# Side-chain substitutions in a nanobody designed against YocH

The target was the cell wall-binding protein YocH from Jeotgalibaca porci.

Target sequence: MAAENAEKETEPAKEESNEKPKEDTSKEEVPTSGATRMMESTAYSYSEPGSGHITASGLDLYDNPQAIAVDPSVIPLNSIVNVEGYGVAIAADTGGAIKGNIIDVHFTTVEKCVAWGRRQVKVTVMS

Starting nanobody, numbered sequentially along the chain: QVQLQESGGGLVQPGGSLRLSCAASGTTEILLLLGWYRQAPGKERELVASIILDVNTRYAESVEGRFTISRDNVKNTLYLQMNSLKPEDTAMYYCRDILRNSWGQGTQVTVSS

Structure prediction before any mutation:
Amino acid sequence: MAAENAEKETEPAKEESNEKPKEDTSKEEVPTSGATRMMESTAYSYSEPGSGHITASGLDLYDNPQAIAVDPSVIPLNSIVNVEGYGVAIAADTGGAIKGNIIDVHFTTVEKCVAWGRRQVKVTVMS
Amino acid sequence: QVQLQESGGGLVQPGGSLRLSCAASGTTEILLLLGWYRQAPGKERELVASIILDVNTRYAESVEGRFTISRDNVKNTLYLQMNSLKPEDTAMYYCRDILRNSWGQGTQVTVSS
Repeated sequence: MAAENAEKETEPAKEESNEKPKEDTSKEEVPTSGATRMMESTAYSYSEPGSGHITASGLDLYDNPQAIAVDPSVIPLNSIVNVEGYGVAIAADTGGAIKGNIIDVHFTTVEKCVAWGRRQVKVTVMS
Repeated sequence: QVQLQESGGGLVQPGGSLRLSCAASGTTEILLLLGWYRQAPGKERELVASIILDVNTRYAESVEGRFTISRDNVKNTLYLQMNSLKPEDTAMYYCRDILRNSWGQGTQVTVSS
């Protein structure tokens, strides 16, 4: 699976949340009324040896790699979520170790998985 | 049953622009992951762009910076703005509901002087 020890220690961690300076090309919309919960996150990549690129819900990660693995009893498959530091994604996958309050975010490279590491993230289920 | 219908294709000169649309019908649900694909004669169908809701986009390298995928969730319509068109963009363009693996009929784009 993905390496779990890539820390993005948030050095400007006391900076309030309103800045979120990592813009891609889109204006991500945070749900105004969606429930937010703290979850523990690791990372994985389809580029890892022995990995497939088709998720548990049938998403081909080559078509869009912005996906996470979840415990479906906590976050239903194919839910859209916003994951702090990762962005808006589809809960498209599962894993044997991904149970309860744990998620596994997908990156296209192992380097990014290592950089992500294991961290606590705010997760909002949008739909 | 989700049905997808593309429009907006046509003949255009190199350097020109077109905007493709894909209307979804047969469902009241918002489609979560949509994409544009294309197939040129003698080639395999390839991803052009995909989008989660109206955010997180992915583009094929050959079109990045020239094409823009977007959607209108209220109208349940997917768009592809194609700028700076080149002859190698000539293809049948299809929209797809990726999670349901549903395809439209396609719209032809021909870039030729």

All structures and effects on binding described here were inferred by computation, not observed in experiments.

## 1. Ile30→Glu

With Ile30→Glu in CDR1, the nanobody scored about level with the starting design, which remained the template. Neither side chain made a lasting contact with the target, which probably explains why a charged group could replace a hydrocarbon with so little consequence.

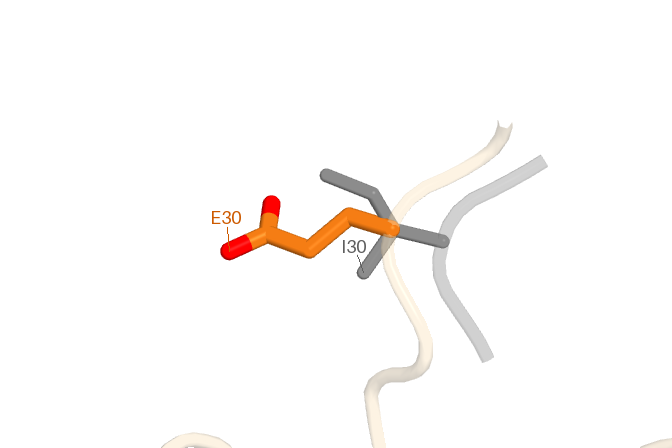
Ile30→Glu, with the old side chain gray and the new one orange; target residues, blue in these close-ups, are here too distant to be drawn. Dashes in these pictures mark polar contacts in a single prediction; the description keeps to bonds found in a majority of the models.

## 2. Ser50→Gln

The CDR2 substitution Ser50→Gln weakened predicted binding. Serine had hydrogen-bonded to the target's Asn64 and to the backbone of its Asp63, whereas the variant could not be placed reliably on YocH. Glutamine can also form hydrogen bonds, but its longer side chain may have overshot partners that suited a short hydroxyl.

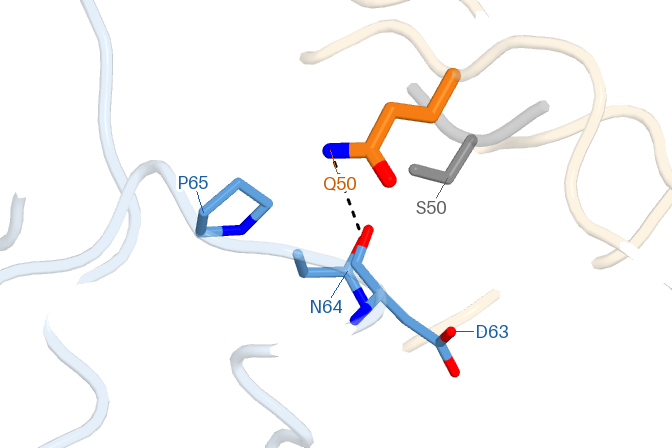
Ser50→Gln beside target residues Asp63, Asn64 and Pro65.

## 3. Ile52→Val

Predicted affinity was far lower with Ile52→Val in CDR2. The isoleucine had rested against Asn64, Gln66 and Ile90 of the target, and with valine no dependable binding arrangement emerged. Valine is only one carbon smaller, so this site appeared to need the full reach of isoleucine.

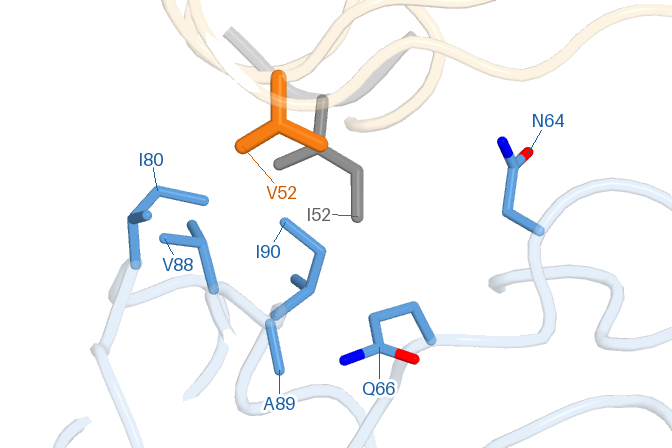
Ile52→Val among target residues Asn64, Gln66, Ile80, Val88, Ala89 and Ile90.

## 4. Leu32→Tyr + Leu53→Gly

The variant combining Leu32→Tyr + Leu53→Gly scored far below the template. These leucines, in CDR1 and CDR2 respectively, had both covered Ile80 on a target strand, and without them the binder's position was uncertain. Tyrosine may have crowded the patch, or glycine may have left it bare and loosened the loop; the two effects could not be separated.

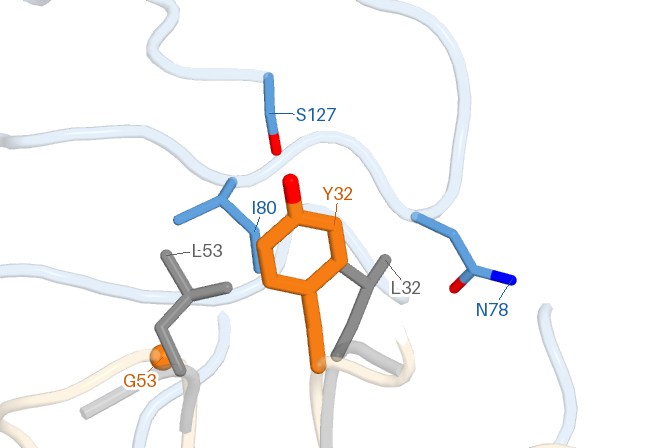
Leu32→Tyr + Leu53→Gly, laid onto the template's pose, with target residues Asn78, Ile80 and Ser127.

## 5. Asn56→Ala

The modelled interaction got stronger with Asn56→Ala in CDR2, and this variant became the template. Asparagine had lain against the target's Gln66 and Val88 and hydrogen-bonded to the Val88 backbone. Alanine kept only the nonpolar contact with Val88, and the binder shifted so that its Ile52 also reached that valine.

The shift had costs: binder Leu33 left target Asn64, and binder Tyr37 and Ser50 lost their hydrogen bonds to target Asp63. A methyl group is cheaper to remove from water than an amide and may have suited the edge of Val88, but the contacts alone did not clearly account for the gain.

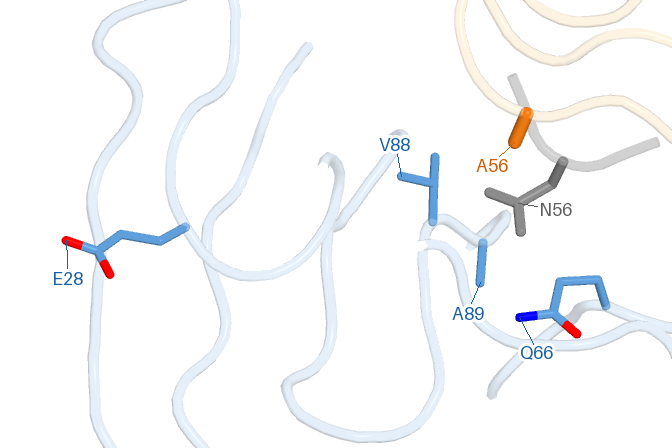
Asn56→Ala with target residues Glu28, Gln66, Val88 and Ala89.

## 6. Leu53→Ile

Leu53→Ile in CDR2 was expected to reduce affinity sharply. Leucine had leaned on the target's Ile80, while its isomer yielded no trustworthy model of the complex. The two are similar in size and hydrophobicity, so shape was the likely cause: isoleucine branches at the β-carbon, next to the backbone, where it can restrict a loop's conformation.

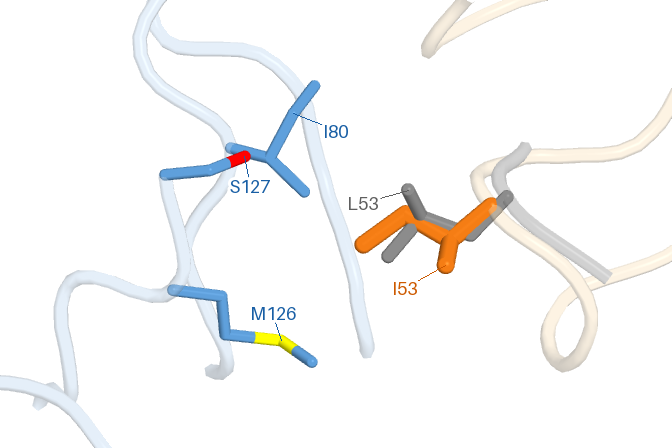
Leu53→Ile near target residues Ile80, Met126 and Ser127.

## 7. Leu99→Pro

With Leu99→Pro in CDR3, predicted binding was much weaker. Leucine had sat against the target's Asn78, but proline only grazed Asn78 and Ile90. The binder also moved, separating its Ile52 from target Ile90. Proline's short ring and constrained backbone may thus have disturbed packing beyond its own loop.

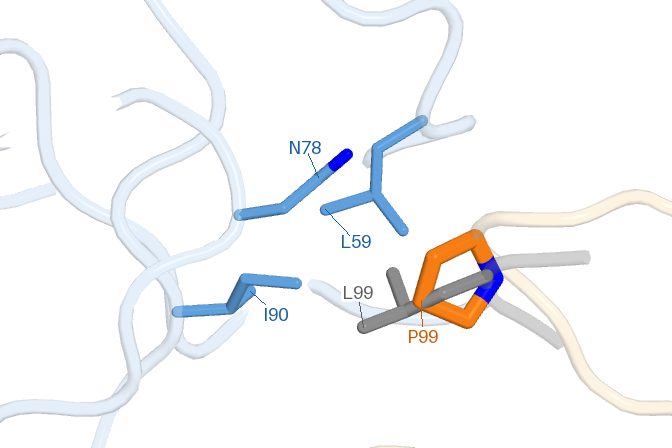
Leu99→Pro with target residues Leu59, Asn78 and Ile90.

## 8. Leu32→Ile

The CDR1 variant Leu32→Ile scored far below the template. Leucine had been in contact with target Ile80, and the variant had no well-defined placement. As at binder position 53, moving the branch toward the backbone seems to have spoiled the fit, although no reliable structure was available to show how.

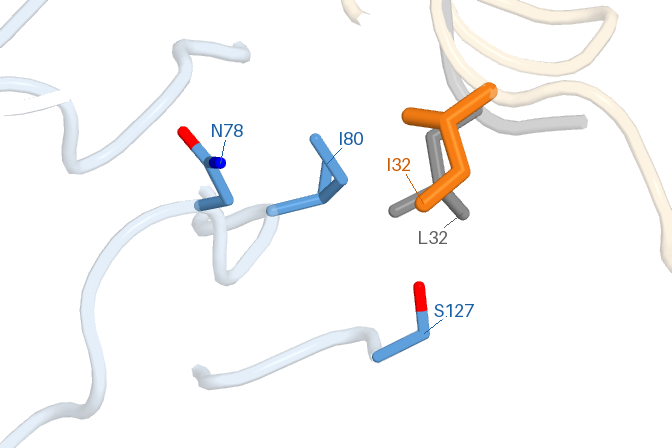
Leu32→Ile beside target residues Asn78, Ile80 and Ser127.

## 9. Thr57→Asp

Thr57→Asp in CDR2 lowered predicted affinity greatly. Threonine had made no persistent contact with YocH, and the variant's binding mode was unresolved, so contacts did not explain the result. Aspartate might have altered the local backbone or brought an unfavorable charge near the interface.

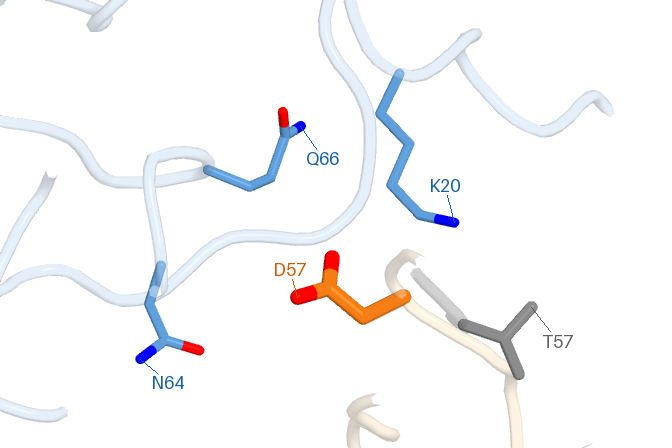
Thr57→Asp, laid onto the template's pose, with target residues Lys20, Asn64 and Gln66.

## 10. Ile30→Glu + Arg58→Asn

With Ile30→Glu + Arg58→Asn, predicted binding was much stronger, and both substitutions passed into the template. Arg58 in CDR2 had only lain against the target's Pro65. Asparagine fitted against both Asn64 and Pro65 and hydrogen-bonded to the backbone of Tyr62 and Asp63 in the same target loop. The binder's Glu30 merely brushed target Ser127.

As the binder shifted, its Tyr37 and Ser50 recovered their hydrogen bonds to Asp63, and its Leu33 returned to Asn64. In exchange, its Ile52 and Ala56 left target Val88, and its Leu99 left target Asn78. A closer fit to the target loop by the compact amide is a plausible explanation, since Ile30→Glu alone had been neutral earlier. Neither substitution was tested singly on this template, however, so the gain belonged to the pair.

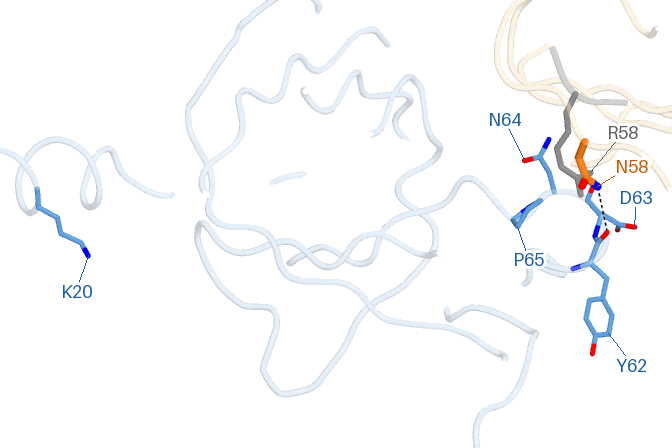
Arg58→Asn with target residues Lys20, Tyr62, Asp63, Asn64 and Pro65.

## 11. Asn58→Asp

The modelled interaction became far weaker with Asn58→Asp. Asparagine's hydrogen bonds to the target backbone disappeared, and aspartate only skimmed Asp63 and Pro65. The binder slid back toward target Val88, giving up the bonds from its Tyr37 and Ser50 to Asp63 and the contact of its Leu33 with Asn64.

Aspartate has nearly the shape of asparagine, which points to chemistry as the cause. Its carboxylate cannot donate a hydrogen bond to a backbone carbonyl and was probably repelled by target Asp63.

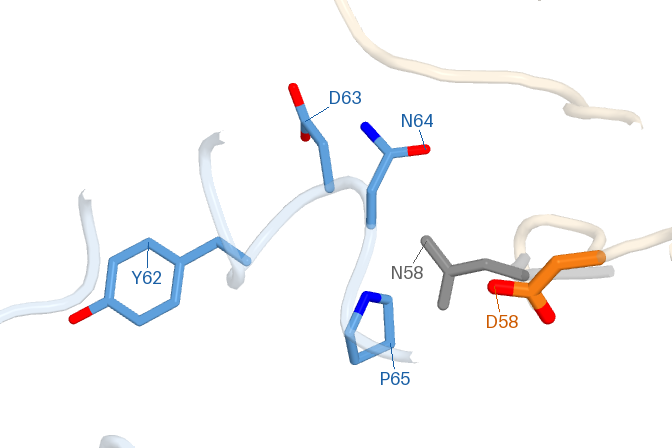
Asn58→Asp beside target residues Tyr62, Asp63, Asn64 and Pro65.

## 12. Leu33→Tyr

Leu33→Tyr in CDR1 was expected to reduce affinity substantially. Tyrosine kept leucine's contact with target Asn64, added a hydrogen bond to it and reached Ile90, but the binder was displaced. Its Ile52 moved from Asn64 to target Val88, its Leu53 met target Met126, and its Tyr37 and Ser50 no longer hydrogen-bonded to Asp63. The larger ring apparently gained local contacts at the expense of the surrounding fit.

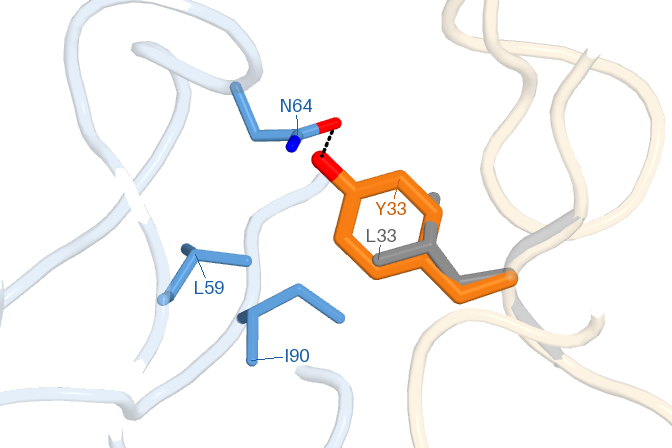
Leu33→Tyr, with the old binder laid onto the new pose, near target residues Leu59, Asn64 and Ile90.

## 13. Leu33→Val + Ile52→Thr

The double substitution Leu33→Val + Ile52→Thr scored far below the template. Leu33 had touched target Asn64, while Ile52 had bridged the target's loop residues Asn64 and Gln66 and its strand residues Ile80, Ala89 and Ile90. Neither smaller replacement held a stable contact, and the binder adopted a different orientation. Lost nonpolar bulk was a likely cause, though it could not be assigned to either position.

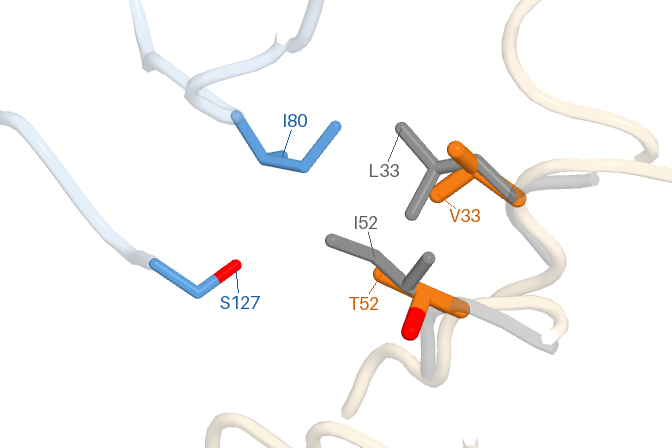
Leu33→Val + Ile52→Thr, with the old binder laid onto the new pose, near target residues Ile80 and Ser127.

## 14. Ile52→Val

On the current template, Ile52→Val again gave much lower predicted affinity. Valine lay against target Ile80 and Val88 but lacked isoleucine's contacts with Asn64, Gln66, Ala89 and Ile90. The binder's Ser50 and the backbone of its Ala56 lost their hydrogen bonds to Asn64, and Ala56 also parted from Gln66. The extra carbon of isoleucine therefore seemed to help seat neighboring polar groups as well as fill space.

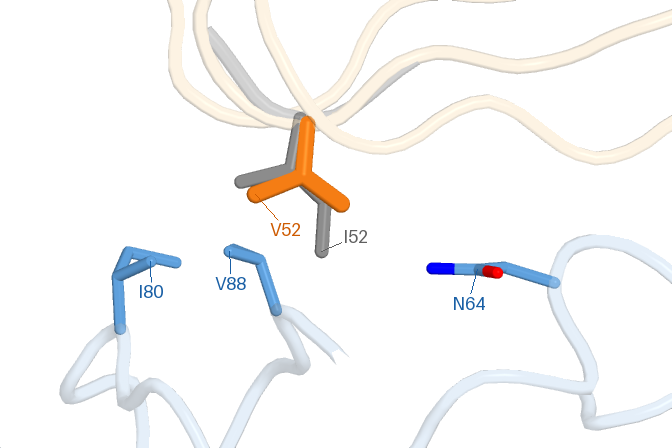
Ile52→Val, with the old binder laid onto the new pose, among target residues Asn64, Ile80 and Val88.

## 15. Leu32→Lys

Leu32→Lys was expected to enhance affinity and was carried forward in the template. Lysine preserved leucine's contact with target Ile80 and added a hydrogen bond to the backbone of Asn78. Elsewhere, binder Glu30 formed a hydrogen bond to target Ser127, and binder Leu99 regained Asn78.

Lysine's methylene chain can cover a nonpolar surface while its amino group reaches a carbonyl beyond. Like leucine, and unlike the isoleucine tried here, it has no β-branch, which may be what let it lie along Ile80.

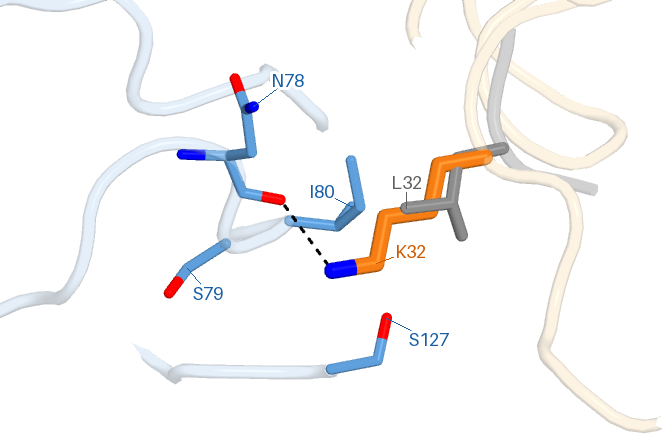
Leu32→Lys with target residues Asn78, Ser79, Ile80 and Ser127.

## 16. Leu99→Gly

Predicted binding was weaker with Leu99→Gly. Leucine had spanned the target's Asn78 and Ile90, and glycine, lacking a side chain, held on to neither. Together with the proline variant, this suggested that the position needed a side chain long enough to reach those strands.

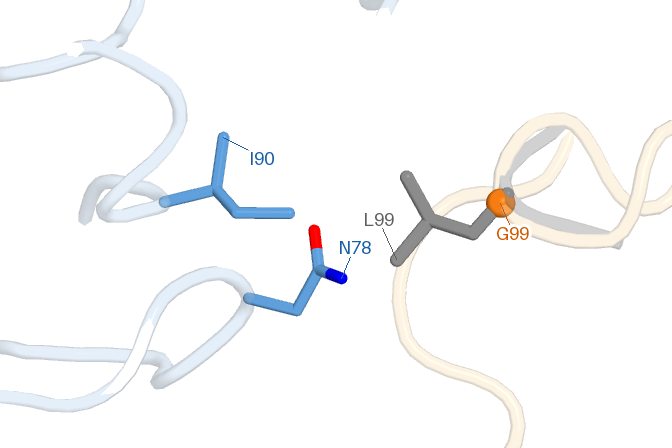
Leu99→Gly beside target residues Asn78 and Ile90.

## 17. Ser50→Asp

The Ser50→Asp variant scored below the template. Aspartate kept a hydrogen bond to target Asn64 but lost serine's bond to the Asp63 backbone. The binder shifted: its Leu33 and Ile52 left Asn64, gaining target Ile90 and Val88 respectively, its Leu53 reached target Met126, and its Tyr37 stopped hydrogen-bonding to Asp63. Repulsion from Asp63 may have contributed, but neutral glutamine had also been unfavorable, so small size was the more general inference.

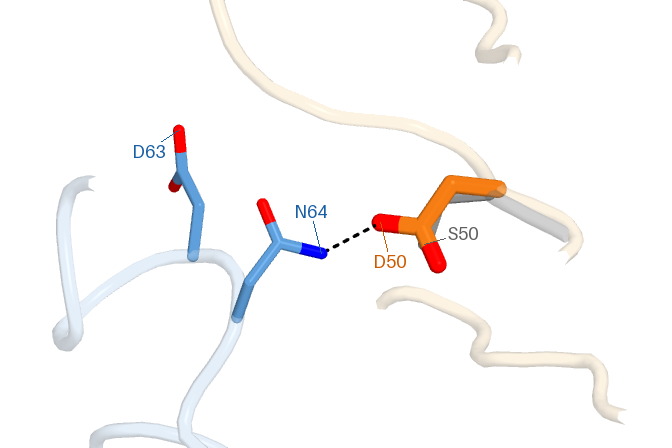
Ser50→Asp, with the old binder laid onto the new pose, beside target residues Asp63 and Asn64.

## 18. Asp54→Thr

Asp54→Thr in CDR2 left predicted affinity essentially unchanged, and the template was retained. Although the binder moved, neither residue engaged the target consistently, which fitted the position's tolerance of this change.

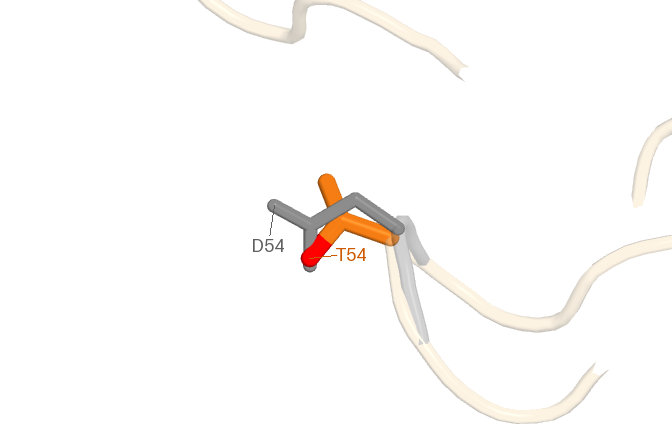
Asp54→Thr, with no target residue near enough to be drawn.

## The final design and what YocH favored

The best design carried Ile30→Glu + Leu32→Lys + Asn56→Ala + Arg58→Asn. It scored far above the starting nanobody, and its interface was predicted with confidence.

Final sequence: QVQLQESGGGLVQPGGSLRLSCAASGTTEELKLLGWYRQAPGKERELVASIILDVATNYAESVEGRFTISRDNVKNTLYLQMNSLKPEDTAMYYCRDILRNSWGQGTQVTVSS

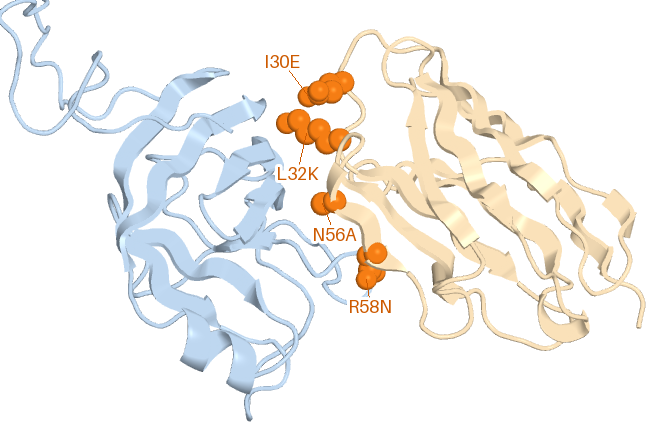
The whole final complex, with the target pale blue, the binder pale orange and the side chains that differ from the start as orange spheres.

The predictions favored a binder that engaged both the target's polar loop, from Tyr62 to Gln66, and the adjoining strands. At the loop, target Asp63 received a salt bridge from binder Arg96, a hydrogen bond from Tyr37 and packing from Leu47, none of which was varied. Compact, neutral hydrogen-bond donors were preferred opposite the loop's backbone: serine at binder position 50 and asparagine at 58. Leucine at 33 and a small alanine at 56 completed the fit against target Asn64 and Gln66.

On the strands, the predictions favored aliphatic side chains of particular length and shape. Binder Ile52 linked the two regions, Leu53 and Val55 covered target Ile80 and Val88, and binder Leu99 reached Asn78 and Ile90. Lysine was preferred at binder position 32, where it combined packing with a backbone hydrogen bond. Binder Glu30 bonded to target Ser127, though it had shown no benefit alone.

The changes to avoid, by these predictions, were aspartate at binder positions 50, 57 or 58, a longer side chain at 50, β-branching at 32 or 53, tyrosine at 33, and shorter side chains at 52 or 99. Substitutions usually considered conservative were among the most costly in the models, suggesting that this surface was sensitive to exact reach and branching as well as to polarity.